# A helical minibinder against a bacterial glycosyl hydrolase family 2 protein

The starting design is a 68-residue helical binder that sits mainly on loops of its target, a bacterial glycosyl hydrolase family 2 sugar-binding domain protein. All structures and binding outcomes here are computed predictions, with no affinity measurements behind them.

Target sequence: MPFVSQGNTMLCEGSSLLEGLLYKGYTTQNLSQFVQSMPLSADNNPYDGYSGEWRHNVDGTYQGMMATPVVQWAAKYGSKAVNISGQGTAGIKREITKGNSVVAWITYDYEAPEFKQMSWGRAVWNGHVVNVDGFKDGAYHVVDPVFGARWINAGTFENAFNVTGMAVAVR

Starting design: MTVEEVERFFDLSPEEQEEVFEEALRRGGAFAKFFFRRLLRRAAERGLTVEAVEAAWARVKARYEARQ

Folding the sequences together gives this model.
């Protein structure tokens, strides 16, 4: 799985999706090119597109996007990406077994969840997004746009992922 | 930042604390955002006044950005 650093940006979703699209051969773009096609929310609702400032951190604000606009973004590149939210880690493992990676919403660095009520819903306030491209007995392999490629203990990953249950398979 | 690094932060001198802030800002992005959030959580858990930590972060951030 290619690694795409998000650098100073808040593009954990875009970076994780781009890793999957590069792996499947749907694009050769870098993140700076890829972001130009990112759906933007008109009303600061991350279920409609990217909500908030994406170019850099703005403390105290929500900065992110959810599964639906990620699927829409992937479709612009010909990907048959599918929202598999609610299918649990079994859905992740199924996709990996079929040769697909999964964009997964987790808690940042697998910490306990923090929540904040927003106008659009309850946010996982310490949310992060990674590409999951492998698993073995007791561990998942992630390509994290912040931390790079890592094997994560299965219990650790599952605890952080089960907070959201949100995932997009990159087919 | 690890939990252990955050715990040790409050034992550092003010000058050492500012160096840690500058490193987090240099890394930027999600790292800086969640470094600061972890620090606020630990301050609250220790019974410290989070406003002082927020003020110090804002001060160092303003200085860091002025140099960019």
């Amino acid at each position: 799985m290619p690694f795409v650093s998000q650098g100073n940006t808040m593009l954990c979703e875009g970076s994780s999706l781009l890793e999957g699209l590069l792996y499947k051969g749907y694009t050769t773009q870098n993140l700076s090119q890829f972001v130009q096609s990112m759906p933007l929310s008109a009303d600061n609702n991350p279920y409609d597109g990217y909500s908030g400032e994406w170019r850099h951190n703005v403390d105290g604000t929500y900065q992110g996007m959810m599964a639906t606009p990620v699927v829409q973004w992937a479709a612009k590149y010909g990907s048959k990406a599918v929202n598999i939210s609610g299918q649990g880690t079994a859905g992740i493992k199924r996709e990996i077994t079929k040769g697909n990676s999964v964009v997964a919403w987790i808690t940042y660095d697998y910490e306990a969840p923090e929540f904040k009520q927003m106008s659009w819903g309850r946010a996982v306030w310490n949310g992060h997004v990674v590409n999951v491209d492998g698993f073995k007995d007791g561990a998942y392999h992630v390509v994290d746009p912040v931390f790079g490629a890592r094997w994560i203990n299965a219990g650790t990953f599952e605890n952080a992922f089960n907070v959201t249950g949100m995932a997009v398979a990159v087919r | 930042m690890t939990v252990e690094e955050v715990e040790r932060f409050f034992d550092l001198s003010p000058e050492e604390q500012e160096e840690v802030f500058e490193e987090a800002l240099r890394r930027g992005g999600a790292f800086a955002k969640f470094f600061f959030r972890r620090l606020l959580r630990r301050a609250a858990e220790r019974g410290l006044t989070v406003e002082a930590v927020e003020a110090a972060w804002a001060r160092v951030k303003a200085r860091y950005e002025a140099r960019q």

Binder helix 3 supplies most contacts. Its Ala30 and Lys33 lie against target Met10, Phe34 against Tyr108 and Asn126, and Arg37 against Trp125, while Arg38 and Arg41 pair with acidic target side chains. From helix 4, Trp57 and Lys61 engage target Asp59.

Each variant is compared with the parent sequence, the best design up to that point. Substitutions are always in the binder.

## Helix 4 and the charges of helix 3

The first variant changes Glu65, which has no steady target contact, to Gln. It ranks higher and becomes the parent sequence. Gln65 packs against target His56, and removing a charge may make that approach easier. Elsewhere, binder Gly29 shifts its backbone hydrogen bond from target Asn8 to Gly7, and binder Lys33 loses its Met10 contact and its hydrogen bond to Asn57.

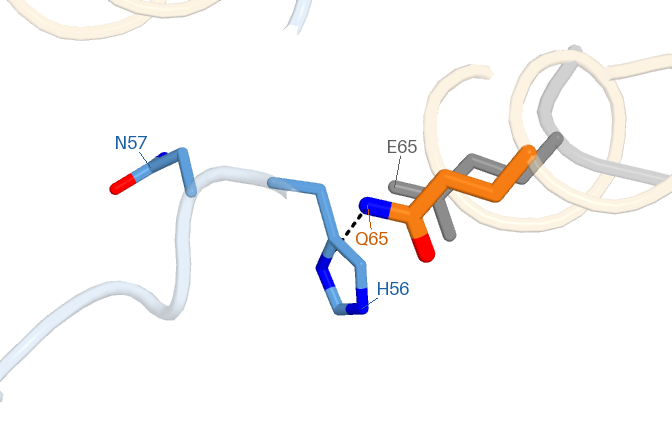
Glu65 to Gln near His56 and Asn57, with the old binder overlaid on the new pose (old side chain gray, new orange, target residues blue). Each close-up shows one of several predicted models, with close polar atoms joined by dashes; the discussion ignores those that don't recur across predictions.

Lys33 to Glu and Arg41 to Trp replace a residue lying on target Asn57 and one salt-bridged to Glu111 and Glu114. Predicted binding is greatly reduced, and no reliable pose emerges. Losing positive charge beside acidic target residues could be responsible, though neither substitution is isolated.

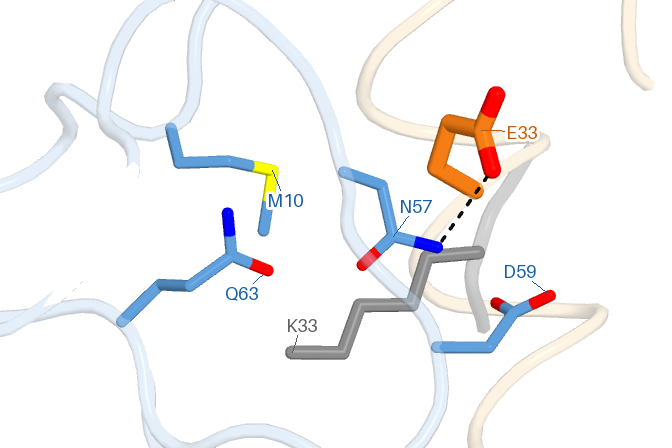
Lys33 to Glu, with target Met10, Asn57, Asp59 and Gln63.

## The hydrophobic patch around Met10, Tyr108 and Phe147

Ala30 to Val is paired with Arg38 to Lys. The alanine only grazes the target around Met10, Tyr108 and Val146, and the arginine forms salt bridges with Asp109 and Glu111. The pair is predicted to be advantageous and is kept. Val30 packs against all three hydrophobic residues, while Lys38 retains the Glu111 bridge. Better filling of the patch is a plausible cause, but the credit cannot be divided.

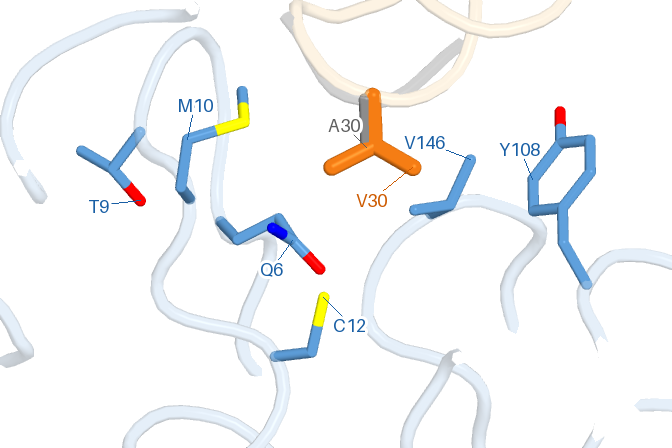
Ala30 to Val among target Met10, Tyr108, Val146 and their neighbours.

Next come Phe31 to Leu, Arg41 to Ser and Gln65 to Asn. In the parent sequence, Phe31 rests on target Phe147, Arg41 pairs with Glu114, and Gln65 packs on and hydrogen-bonds to His56. Predicted binding is improved, and all three carry forward. Leu31 keeps the Phe147 contact, Ser41 has no steady partner, and Asn65 stays against His56 while hydrogen-bonding to Asn8. The shorter amide may fit better there, and the Glu114 bridge appears dispensable in this combination.

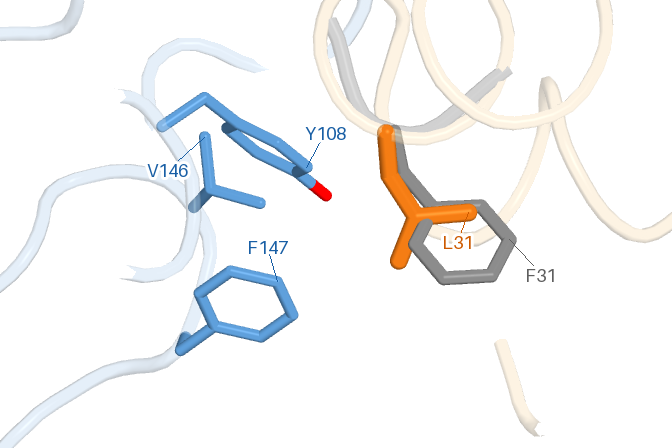
Phe31 to Leu beside target Tyr108, Val146 and Phe147.

Leu31 to Met, Lys33 to Ile and Gln68 to Met alter residues that touch target Phe147, Asn57 and Asn8, respectively. This variant ranks far lower and cannot be placed on the target with confidence. Hydrophobic side chains may suit the two asparagines poorly, but no contacts are available to check this.

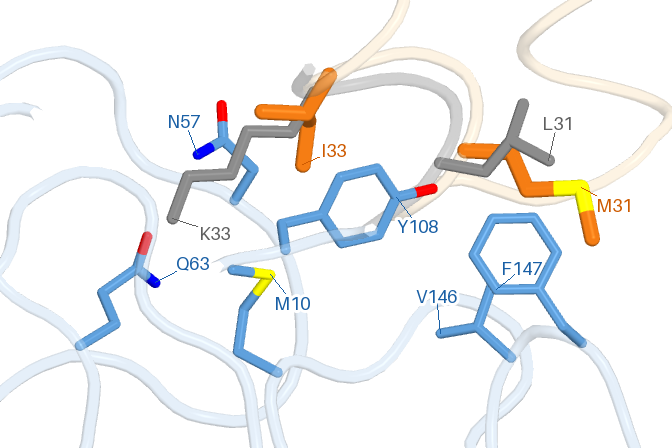
Leu31 to Met and Lys33 to Ile, with target Met10, Asn57 and Phe147 among the residues shown.

Another variant combines Leu31 to Ile, Arg37 to Ala and Asn65 to His. Leu31 contacts target Phe147, Arg37 lies on Trp125 and hydrogen-bonds to its backbone, and Asn65 engages Asn8 and His56. The set is predicted to be severely damaging. Ile31 reaches both Val146 and Phe147, but Ala37 loses Trp125. His65 keeps only His56, while binder Tyr64 gains a hydrogen bond to Asn8. The lost polar contacts at 37 and 65 are the likelier causes.

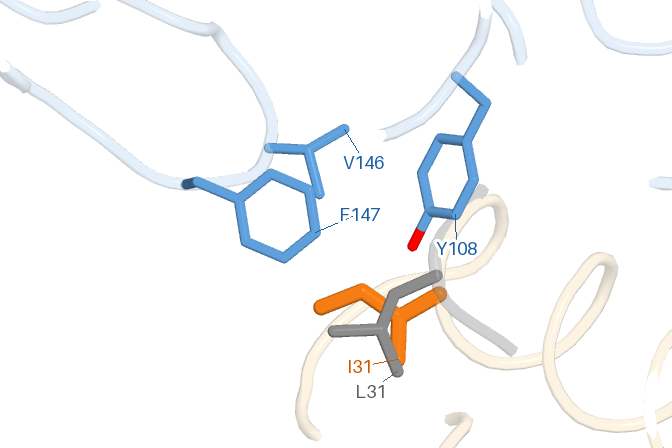
Leu31 to Ile next to target Tyr108, Val146 and Phe147.

## Asp59 and the start of helix 3

Trp57, which hydrogen-bonds to target Asp59, is changed to Leu. This alone is predicted to destabilize the complex greatly, leaving the pose uncertain. Leucine has no counterpart to the indole NH, and the large ring may also support the binder's own packing.

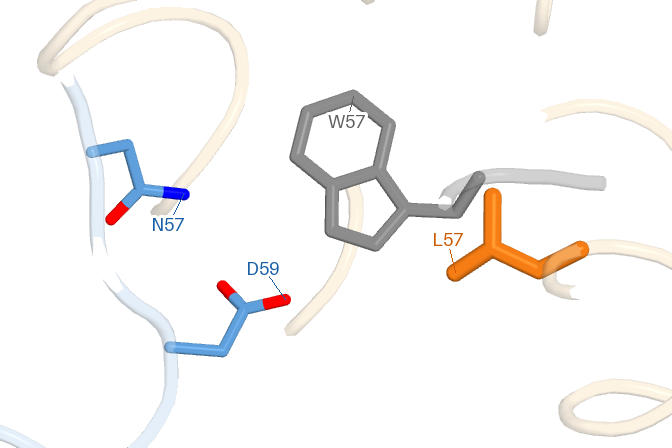
Trp57 to Leu near target Asn57 and Asp59.

Gly28 to Gln adds a side chain in the loop before helix 3, where glycine only brushes target Gly7. Predicted binding falls sharply. Gln28 hydrogen-bonds to target Tyr108, but the surrounding contacts rearrange. Binder Gly29 loses its bond to Gly7, Val30 leaves Tyr108 and Val146 for Asn8, and Leu31 picks up Tyr108 and His128. Glycine probably lets the helix seat closely.

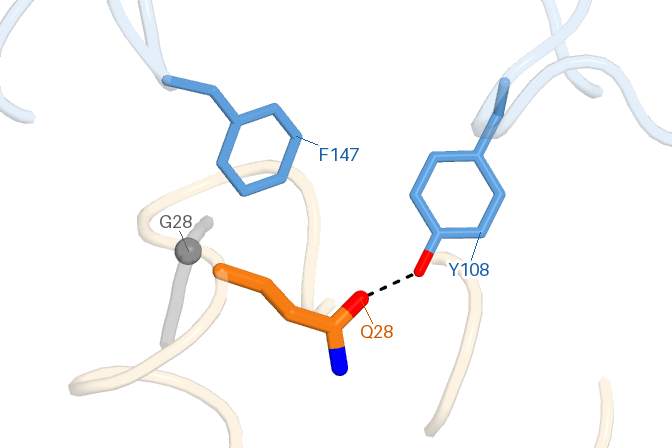
Gly28 to Gln near target Tyr108 and Phe147, with the old binder overlaid on the new pose.

Val30 to Ala, Leu31 to Gln and Tyr64 to Phe affect contacts with the target's hydrophobic patch, Phe147 and Asn8, respectively. The result ranks much lower. Ala30 hardly reaches the patch, Gln31 touches Val146 instead of Phe147, Phe64 has no steady partner, and binder Phe36 comes off Asp59. Weaker hydrophobic packing is a likely contributor.

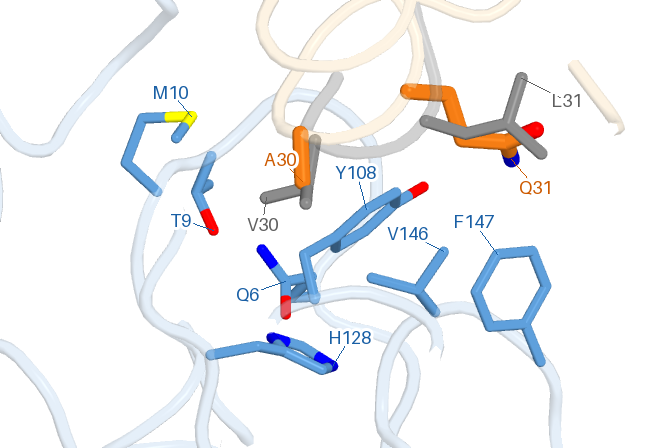
Val30 to Ala and Leu31 to Gln, with target Met10, Tyr108, Val146, Phe147 and nearby residues.

## The Trp125 loop and surrounding contacts

Gly29 to Asn, Lys33 to Tyr and Arg37 to Leu are made together. The original residues meet the target at the Gly7 backbone, Asn57 and Trp125, respectively. Predicted binding is heavily reduced, with no dependable pose. Crowding near Gly7 or the loss of either basic side chain could explain it.

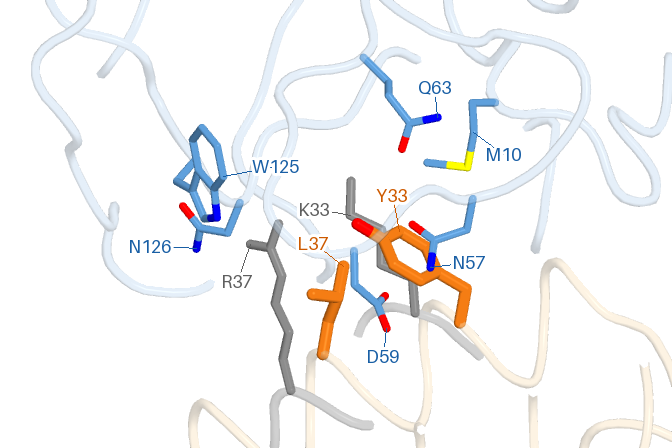
Lys33 to Tyr and Arg37 to Leu, with target Asn57, Asp59 and Trp125 among the residues shown.

Arg37 to Glu reverses the charge of the residue that packs on target Trp125 and bonds to its backbone. The substitution is predicted to be strongly damaging. Glu37 sits close to target Glu114, suggesting repulsion, and cannot donate arginine's hydrogen bond.

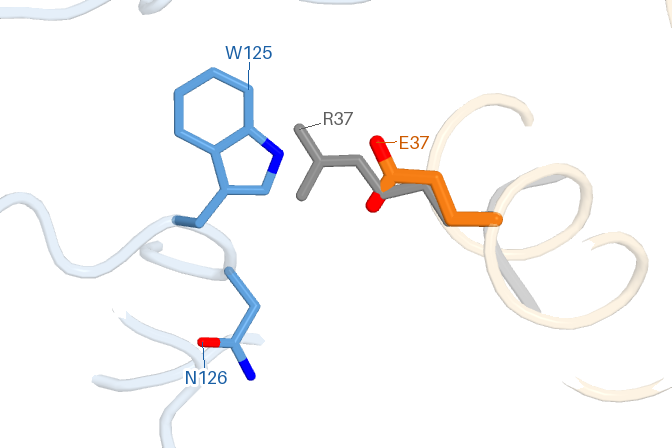
Arg37 to Glu beside target Trp125 and Asn126.

Leu31 to Ile is now tried alone, at the contact with target Phe147. It is predicted to be tolerated, ranking about the same, and the parent sequence keeps Leu. Ile31 adds a Val146 contact without evident benefit. This suggests that the earlier variant containing it suffered from Arg37 to Ala, Asn65 to His, or both.

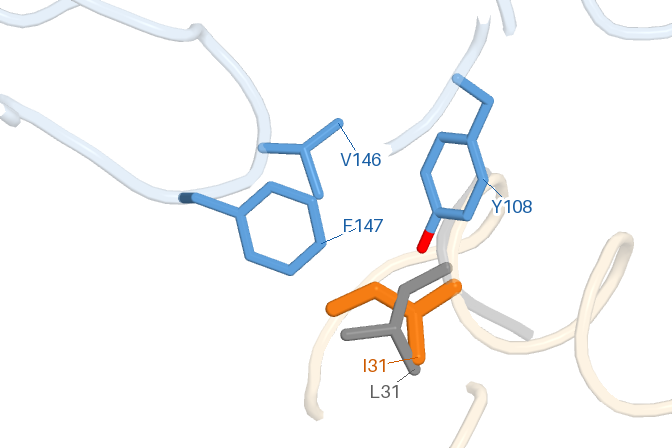
Leu31 to Ile as a single substitution, with target Tyr108, Val146 and Phe147.

Leu25 to Glu and Arg27 to Glu, in helix 2, accompany Lys61 to Ser. Leu25 and Arg27 only skim target Asn8 and Val146, whereas Lys61 forms a salt bridge with Asp59. The variant ranks far lower, and its placement is uncertain. Removing that bridge while adding negative charge may be costly against this acidic surface.

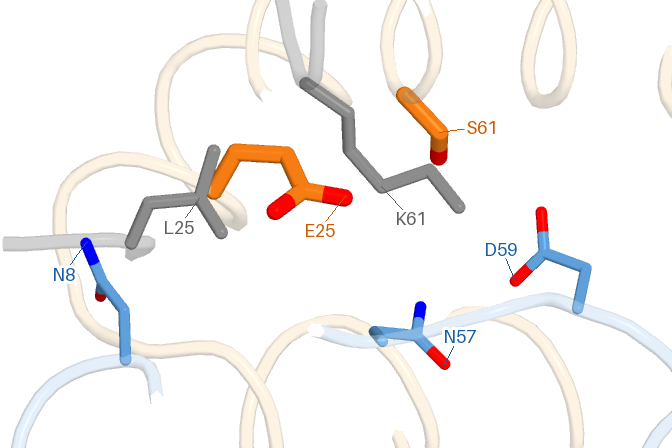
Lys61 to Ser and Leu25 to Glu, with target Asn8, Asn57 and Asp59.

## The Tyr108 and Asn126 site

Phe34, packed against target Tyr108 and Asn126, becomes Arg. Predicted binding is reduced. Arg34 keeps both contacts and adds salt bridges with Glu111 and Glu114, so the contacts alone do not explain the loss. Partly burying a charge may cost more than the bridges return.

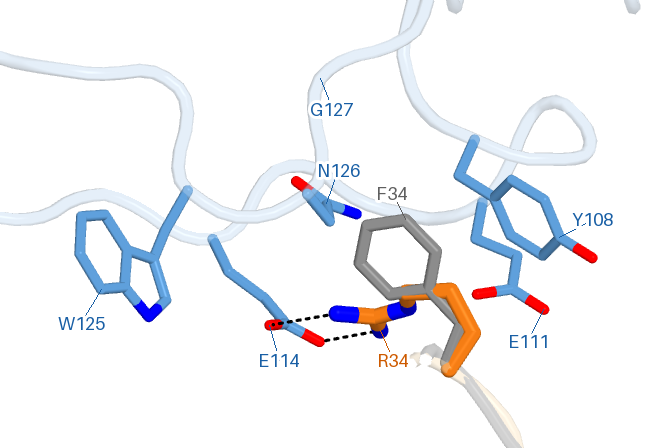
Phe34 to Arg among target Tyr108, Glu111, Glu114 and Asn126.

Phe34 to Met and Lys61 to Tyr change that same packing residue and the lysine paired with target Asp59. Together they are predicted to destabilize the complex markedly, and no trustworthy pose results. Either the flat ring or the salt bridge could be what is missed.

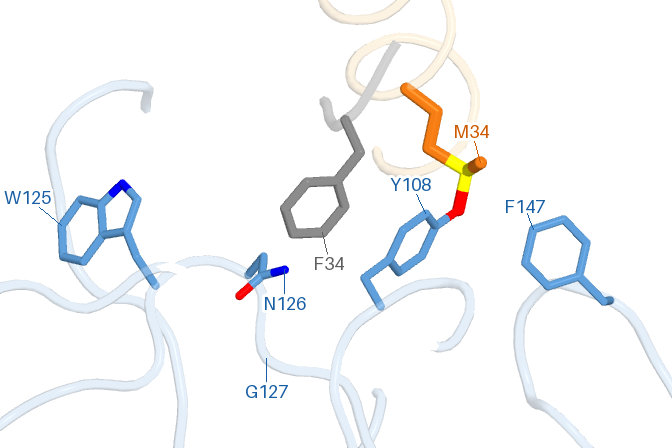
Phe34 to Met near target Tyr108, Trp125 and Asn126.

Leu31 to Met, Phe34 to Tyr and Arg37 to Phe span the contacts with target Phe147, Tyr108, Asn126 and Trp125. This combination ranks much lower. Met31 touches Val146 and Phe147, and Tyr34 keeps its packing while hydrogen-bonding to the Trp125 and Gly127 backbone. However, Phe37 leaves Trp125 for Glu114, and binder Phe36 loses Asp59. Losing Arg37 is a plausible cause, since every variant replacing it fares poorly.

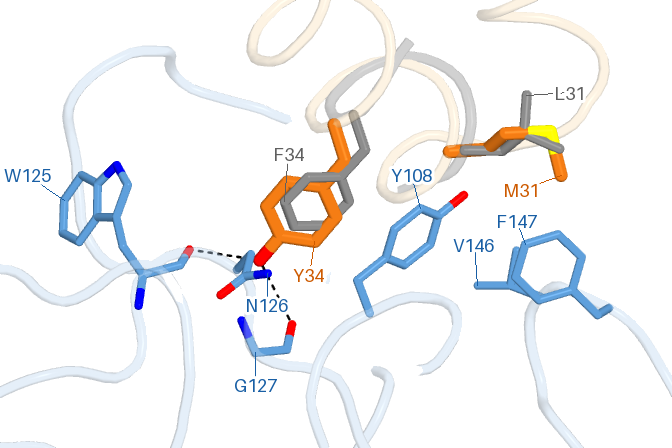
Phe34 to Tyr and Leu31 to Met, with target Tyr108, Trp125, Gly127 and Phe147 among the residues shown.

## What the target favors

The best design carries Val30, Leu31, Lys38, Ser41 and Asn65. It ranks far higher than the starting design, and its interface is predicted with confidence.

Final design: MTVEEVERFFDLSPEEQEEVFEEALRRGGVLAKFFFRKLLSRAAERGLTVEAVEAAWARVKARYNARQ

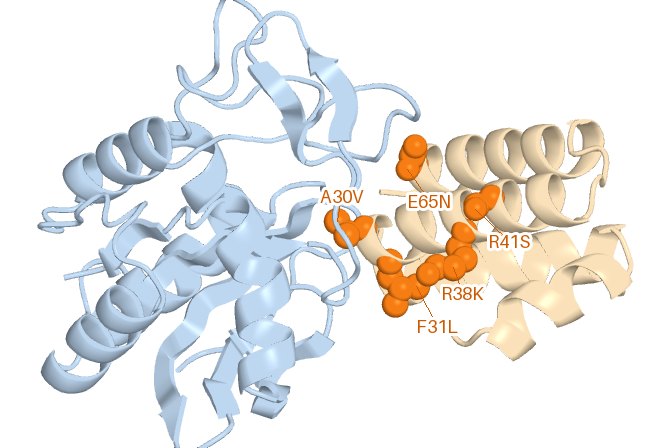
The final complex, with the target pale blue, the binder pale orange and side chains that differ from the start as orange spheres.

The predictions favor a close-fitting hydrophobic start to helix 3. Gly28 leaves room, Gly29 bonds to the target backbone, Val30 fills the Met10, Tyr108 and Val146 patch, and Leu or Ile at 31 covers Phe147. Phe34 is the preferred partner for target Tyr108 and Asn126.

Around that core, they favor basic side chains and hydrogen-bond donors: Arg37 on target Trp125, Lys38 at Glu111, Lys33 at Asn57, and Trp57 and Lys61 at Asp59. Binder Tyr64, Asn65 and Gln68 cover target Asn8, with Asn65 also on His56, while position 41 needs no salt bridge. Single substitutions support Gly28, Phe34, Arg37 and Trp57 most directly; the other preferences rest largely on combinations.

The predictions argue against bulk at 28, a positive charge at 34, an acid at 37 and loss of the indole at 57. Extra hydrogen bonds or salt bridges do not ensure better predicted binding when they come at the expense of the existing fit.